# Minibinder design against a hypervirulence-associated TUDOR domain protein

The target was the hypervirulence associated protein TUDOR domain-containing protein.

Target sequence: MAQRFKVGDHVTWNSEAGHVSGRIIRVHTSDTTYKGHNRRASKEEPQYEIKSDKTDHIAMHKDSALSQVDE

Starting binder: MSKKVRNKIDDKVQDKFDNPANNKKSASKIAEEIVDELLDDEELGLQEKDADYIYEDLVDTYMFTNGEKKKSLEKFKKKAKKELKKRFKQ

This is the structural model for those sequences.
């Protein structure tokens, strides 16, 4: 799988509160530490930092967890 | 616990929460499945002393996915702790 999104892209993922969305603020293509935990990343499966649309929350998700927002 | 083992725990926890196949499951159900799968993995060799790290990872990853609302977070914390105690007692 390859990088599908870039900084600025509008994406969505599932949460306990339902379908949530945000904009990508950073892409990681090599392993990184996020808030004390390893996040495995590669060019084939990047990790994304995402600013939530509705809150100050910064999410961190694998490429496979995300979908492009069409609207 | 070695850094290598911690990294493997981190990977499994995120993979479950970030797997679209799990989108209709509650966070508590996802945590139950993670605990079962981690402790069933004989290559990891996890023991009761490792429970604190697994708990921390579950809680932190829940927050990365769902945000930090204290009421929801406290309910999730209680369930995660209960699941870990269940697996290590019996």
């Amino acid at each position: 799988m390859a990088q599908r999104f870039k900084v600025g892209d509008h994406v969505t993922w599932n949460s306990e509160a339902g379908h949530v969305s945000g904009r990508i603020i950073r892409v990681h293509t090599s392993d990184t530490t996020y808030k004390g935990h390893n996040r495995r990343a590669s060019k084939e499966e990047p990790q994304y930092e995402i600013k939530s649309d509705k809150t100050d929350h910064i999410a961190m998700h694998k490429d496979s967890a995300l979908s492009q927002v069409d609207e | 616990m070695s850094k290598k083992v911690r990294n493997k725990i981190d990977d499994k926890v995120q993979d479950k929460f970030d797997n679209p196949a799990n989108n209709k499951k509650s966070a508590s159900k996802i945590a139950e499945e993670i605990v079962d799968e981690l402790l069933d993995d004989e290559e990891l060799g996890l023991q009761e002393k490792d429970a604190d790290y697994i708990y921390e990872d579950l809680v932190d990853t829940y927050m990365f996915t769902n945000g930090e609302k204290k009421k929801s977070l406290e309910k999730f914390k209680k369930k995660a702790k209960k699941e870990l105690k269940k697996r290590f007692k019996q």

All structures and binding effects described here were predicted by computation, and none is an experimental result.

## The end of binder helix 3

The first mutant combined F64D and G67P and was predicted to be advantageous. Binder Phe64 had lain against target Tyr34, Lys35, His37 and Arg39. Asp64 instead formed a salt bridge with target Lys35 and hydrogen bonds to His57 and the backbone of Met60, chemistry suited to a polar, basic patch. In the following loop, Gly67 had only grazed target His57, whereas the proline ring rested on Trp13, Val20, Ser52 and His57. Either swap could have contributed, and both were carried forward in the new parent, the best design so far.

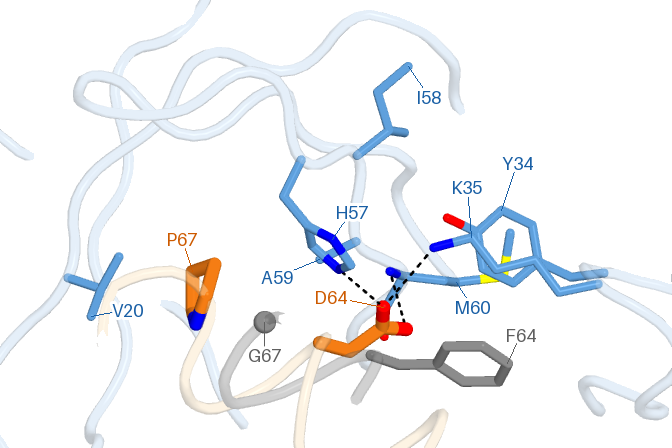
F64D and G67P near target Val20, Lys35, His57 and Met60, with old side chains gray, new ones orange and target residues blue. Here and below, any dashes link polar atoms that lie close in one sampled model; a bond that most other predictions lack is treated as absent in the text.

## Binder helix 1 and target Gln47

Q14L, in helix 1, was expected to reduce affinity sharply. Binder Gln14 had nestled against target Arg39 and Lys62 while hydrogen bonding to Gln47. Leucine cannot make that bond, a plausible reason why the mutant could not be placed reliably on the target.

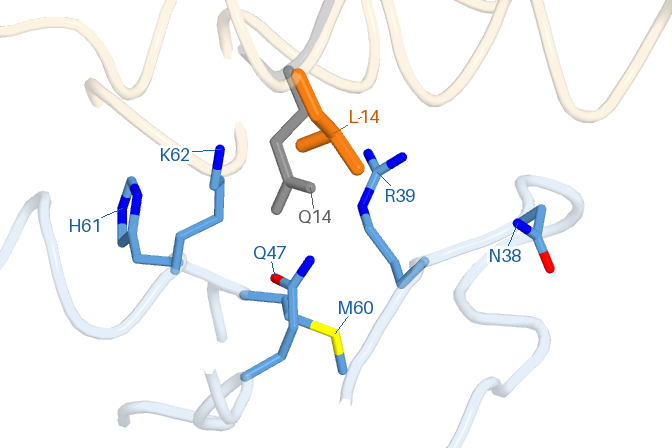
Q14L overlaid on the parent's pose, near target Arg39, Gln47 and Lys62.

Pairing Q14R with D57E was also predicted to be severely damaging, and the binding mode became uncertain. Arginine would bring positive charge between target Arg39 and Lys62, while glutamate lengthened a helix 3 side chain that had touched target His37. This mutant could not separate the two effects.

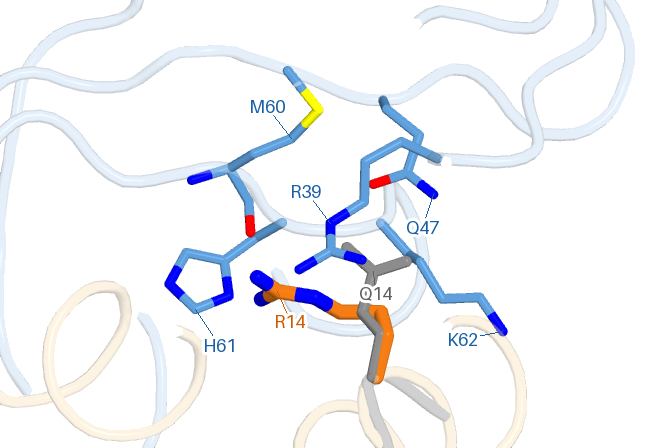
Q14R overlaid on the parent's pose, near target Arg39, Gln47 and Lys62.

## Around target His37

A large loss of affinity was predicted for Y53K. In helix 3, binder Tyr53 had both leaned on target His37 and hydrogen bonded to it, but lysine found no lasting partner. Binder Asp57 gained a hydrogen bond to His37, which apparently did not make up for the missing phenol ring.

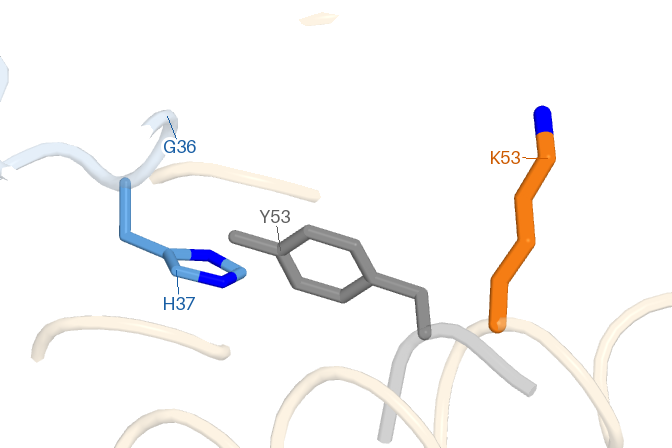
Y53K beside target Gly36 and His37.

The mutant carrying D10E and D64E was expected to bind far more weakly. In helix 1, Glu10 lost the hydrogen bond to target His37 and the packing against Asn38 that Asp10 had provided. Glu64 formed its salt bridge with target Arg39 instead of Lys35. Both swaps preserved charge, so the extra length of one or both side chains was the likely problem.

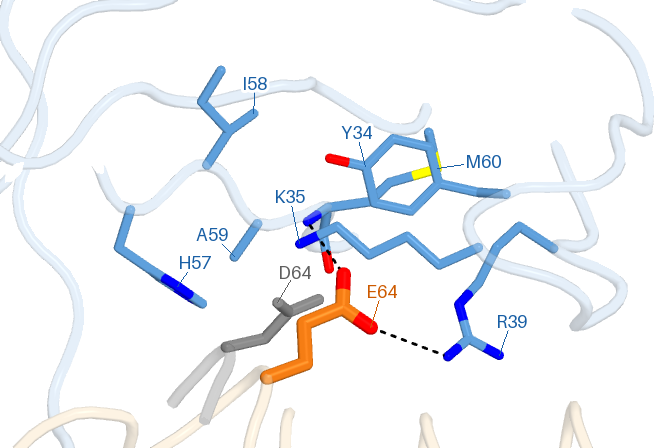
D64E among target Tyr34, Lys35, Arg39, His57 and Met60.

## The target's basic side chains

D15Y with Y62E was predicted to be highly damaging, and no dependable complex emerged. The first swap removed the helix 1 salt bridge to target Lys62. The second placed an acid in helix 3 where tyrosine had hydrogen bonded to target Glu16. Lost attraction, new repulsion or both could have been responsible.

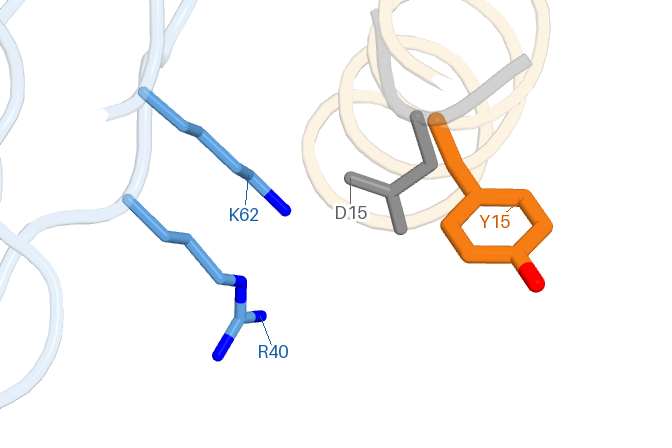
D15Y near target Arg40 and Lys62.

For D11E with E68F, the expected affinity fell steeply. Binder Asp11 had formed a salt bridge with target Arg40, and Glu68, in the loop after helix 3, had lain against target Val20 and Lys54. Neither replacement kept a steady contact, so the cost could not be assigned to one swap.

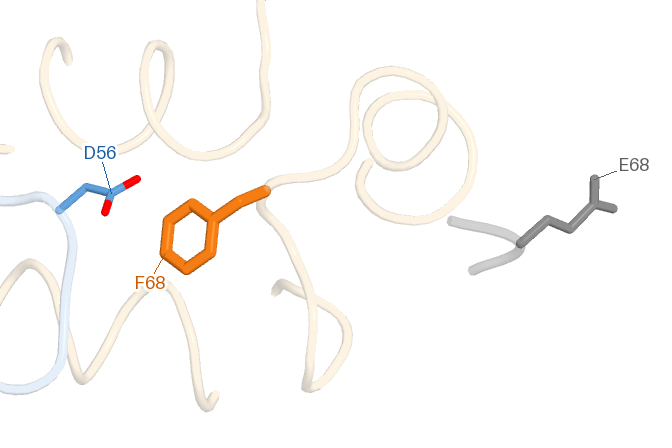
E68F near target Asp56, with the parent binder overlaid on the mutant's pose.

D64F, which restored the original phenylalanine while retaining Pro67, was predicted to be strongly damaging. The ring returned to target Tyr34, Lys35, His37 and Arg39, but the salt bridge to Lys35 and the side-chain hydrogen bonds disappeared. Binder Pro67 also lost touch with target Trp13. Asp64 therefore mattered in this parent, probably because its polar contacts were worth more than aromatic packing.

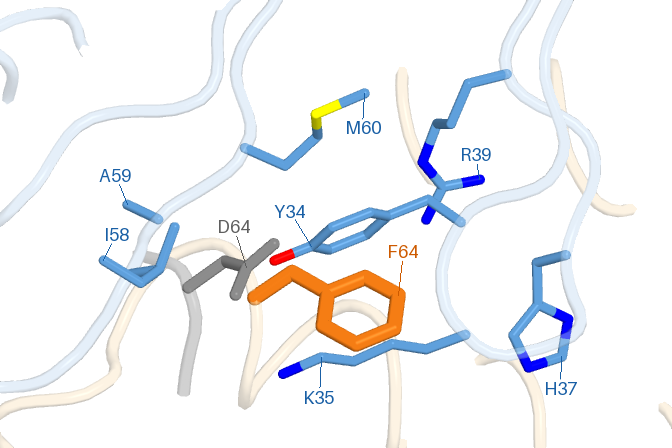
D64F among target Tyr34, Lys35, His37, Arg39 and Met60.

## The rim and center of the interface

E56H was predicted to be tolerated, with no real gain. Glutamate and histidine at this helix 3 position both merely brushed target His37, so there seemed to be little to lose. The parent kept Glu56.

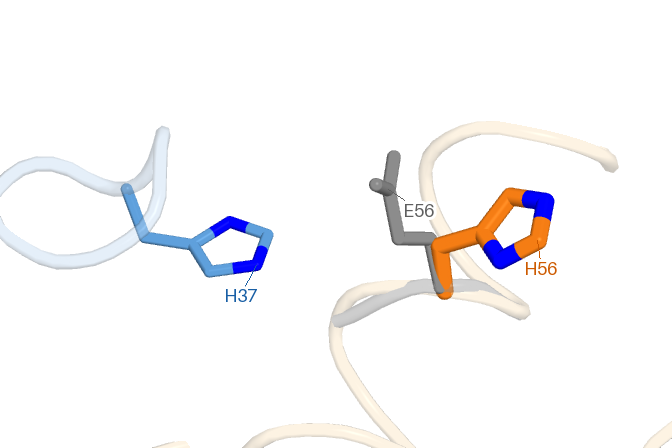
E56H beside target His37.

Together, Q14S and S26N were expected to reduce affinity greatly, and the mutant had no well-defined placement. Serine is polar but probably too short to reach target Gln47 as binder Gln14 had. Binder Ser26, in a loop, had scarcely met target Glu16, making Q14S the likelier cause, although this was not isolated.

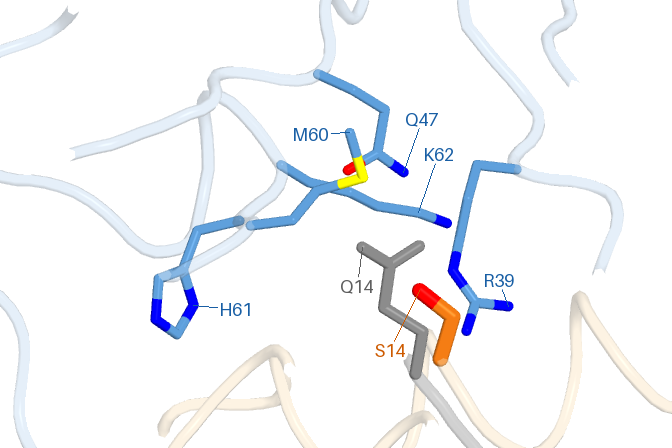
Q14S near target Arg39, Gln47 and Lys62.

A27G with T65F left the predicted affinity essentially unchanged. In helix 2, Gly27 kept the backbone hydrogen bond to target Glu16 but lost alanine's packing there. In helix 3, Phe65 kept the backbone hydrogen bond to target Trp13 and rested on His61, whereas Thr65 had rested on Ser15. Gains and losses may have canceled, and neither swap was retained.

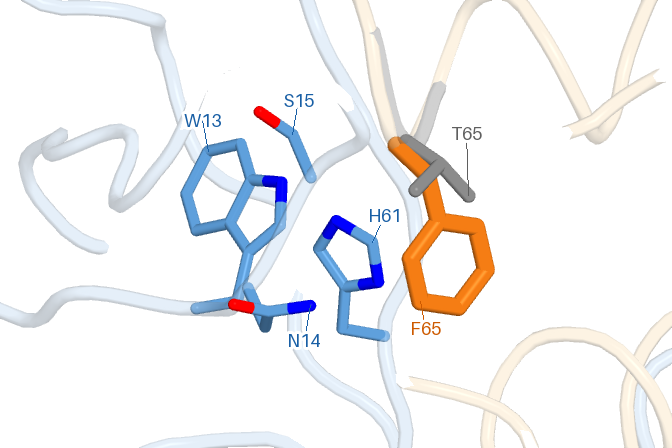
T65F near target Trp13, Asn14, Ser15 and His61.

The combination of Q14L and P20N was predicted to be very damaging, leaving the binder's position unresolved. Binder Pro20, in the loop after helix 1, had made only glancing contact with target Ser64. Because Q14L had behaved this way alone, the result said little about Asn20.

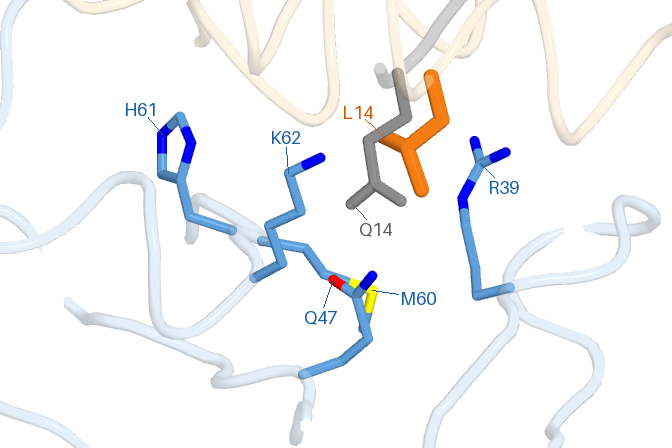
Q14L, from the mutant also carrying P20N, near target Arg39, Gln47 and Lys62.

## The helices facing target residues 35 to 40

R6M was expected to reduce affinity, though less drastically. Neither arginine nor methionine at this helix 1 position held a steady contact with the target. Elsewhere, binder Asp10 lost its packing on target Asn38 and binder Gln14 its packing on target Arg39, but the contacts did not reveal why.

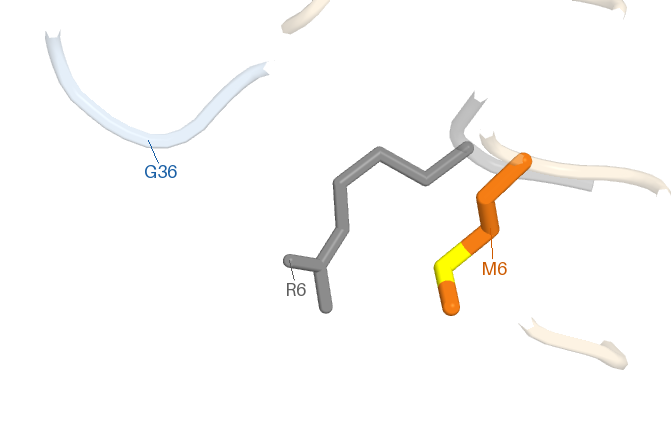
R6M near target Gly36.

The charge reversal E56K was predicted to be tolerated. Where binder Glu56 had skimmed target His37, lysine reached a hydrogen bond to the backbone of target Lys35. That bond brought no clear advantage, as might be expected at an exposed edge, and the parent was unchanged.

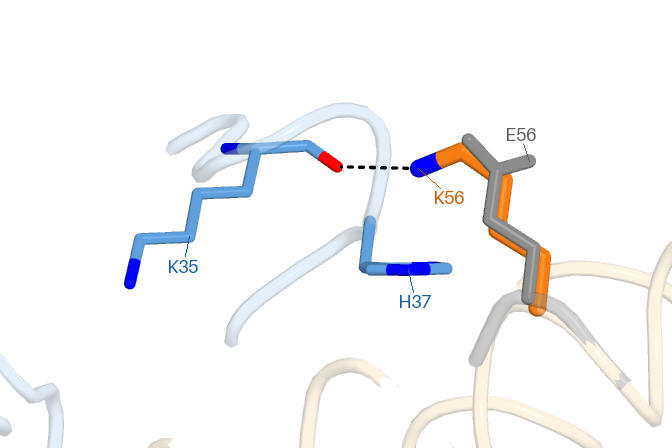
E56K near target Lys35 and His37.

On its own, Q14R was predicted to be severely damaging, again without a trustworthy binding mode. D57E had thus not been needed for the earlier loss. Arginine can donate hydrogen bonds as glutamine does, but its length and charge probably suited the space between target Arg39 and Lys62 poorly.

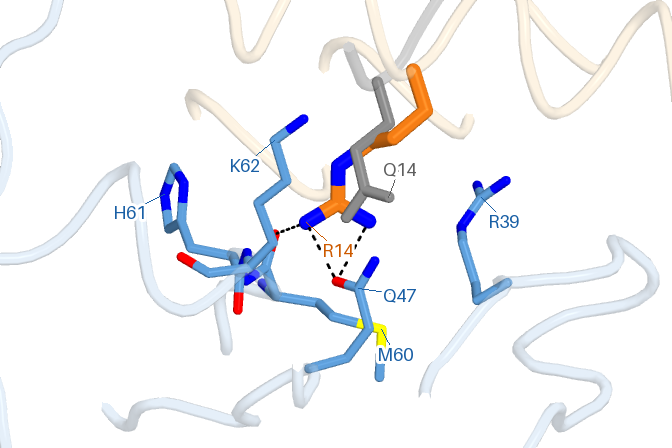
Q14R as a single swap near target Arg39, Gln47 and Lys62.

A steep drop in affinity was expected from D10E alone. Binder Glu10 kept the hydrogen bonds to target His37 and the Asn38 backbone but no longer packed against Asn38. Binder Tyr53 also lost its hydrogen bond to His37, as it had when D10E accompanied D64E. One extra methylene may have disturbed the fit around this histidine. Since that sufficed for a large loss, the effect of D64E remained unknown.

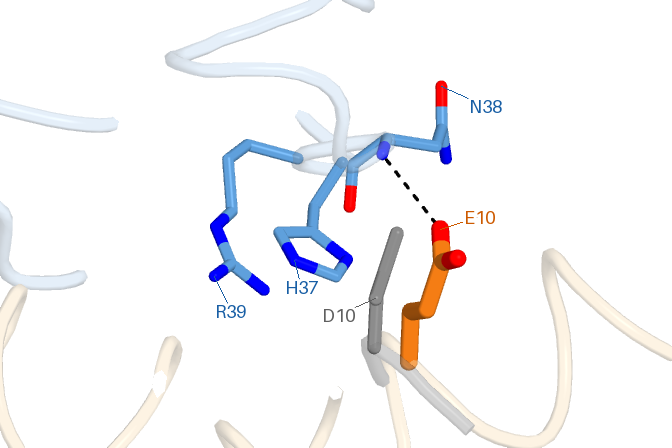
D10E beside target His37, Asn38 and Arg39.

Q14L with D18A was predicted to be heavily damaging and could not be positioned with any certainty. In helix 1, Asp18 had hydrogen bonded to target His61 and the Lys62 backbone, which alanine's side chain cannot do. Any cost of that was masked by Q14L.

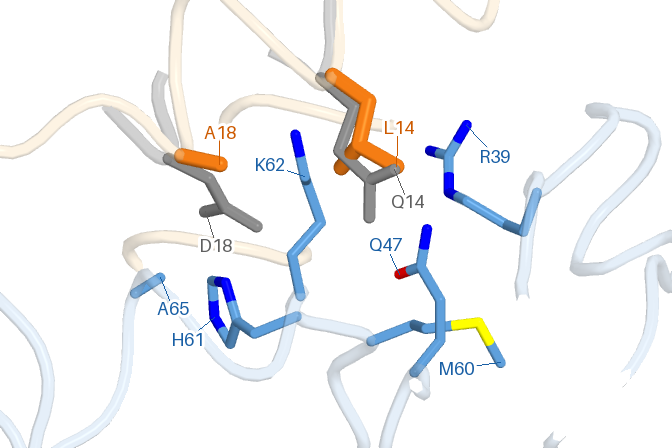
Q14L and D18A overlaid on the parent's pose, near target Gln47, His61, Lys62 and Ala65.

## Target Trp13 to Glu16

T65W was expected to enhance affinity. Like binder Thr65, tryptophan made a backbone hydrogen bond to target Trp13 and lay against Ser15, but it also reached Glu16 and hydrogen bonded to the Asn14 backbone. These gains apparently outweighed the contacts that binder Ala27 and Asn66 lost with target Glu16. The indole probably helped by combining a broad surface with an NH donor, since threonine is much smaller and phenylalanine has no such donor. This swap was kept.

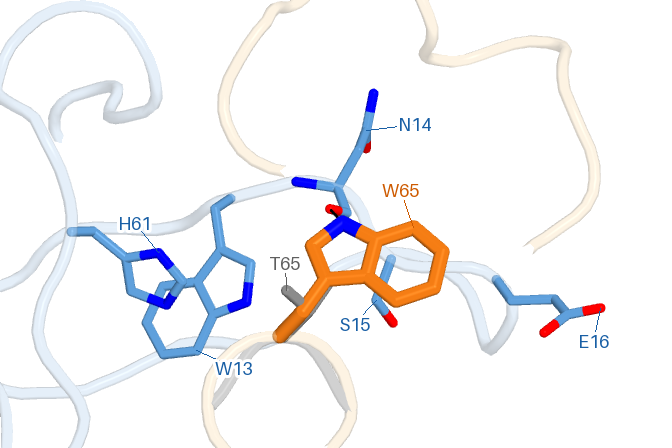
T65W near target Trp13, Asn14, Ser15, Glu16 and His61.

## The complete interface

The best design carried F64D, T65W and G67P. Its interface was modelled with confidence, and it was predicted to bind far better than the starting binder.

Final binder: MSKKVRNKIDDKVQDKFDNPANNKKSASKIAEEIVDELLDDEELGLQEKDADYIYEDLVDTYMDWNPEKKKSLEKFKKKAKKELKKRFKQ

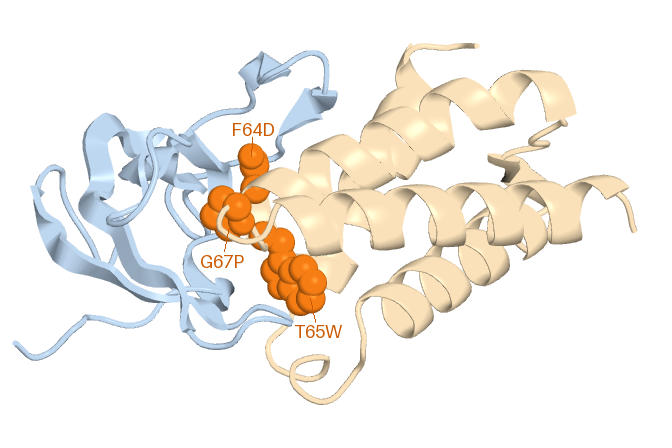
The final complex, with the target pale blue, the binder pale orange and side chains that differ from the start as orange spheres.

Along binder helix 1, the predictions favored a neutral amide at position 14, reaching target Gln47 between Arg39 and Lys62. Every mutant with leucine, arginine or serine there fared far worse. Around target His37, they favored the short Asp10 over glutamate and the aromatic, hydrogen-bonding Tyr53 over lysine. Binder Asp11, Asp15 and Asp18 met target Arg40, Lys62 and His61, respectively, but were only changed alongside other residues, so their individual worth stayed uncertain.

At the end of helix 3, the predictions favored aspartate over phenylalanine at binder position 64, facing target Lys35 and His57, and tryptophan at position 65, along target Trp13 to Glu16. Binder Pro67 covered target Trp13 and Val20, though its own benefit was never established. Binder position 56 accepted varied polar side chains, while Arg6 was better left in place despite lacking a steady contact. Overall, the predictions favored short acids and well-placed hydrogen bonds against the target's basic face, and disfavored replacing those anchors with hydrophobic or longer side chains.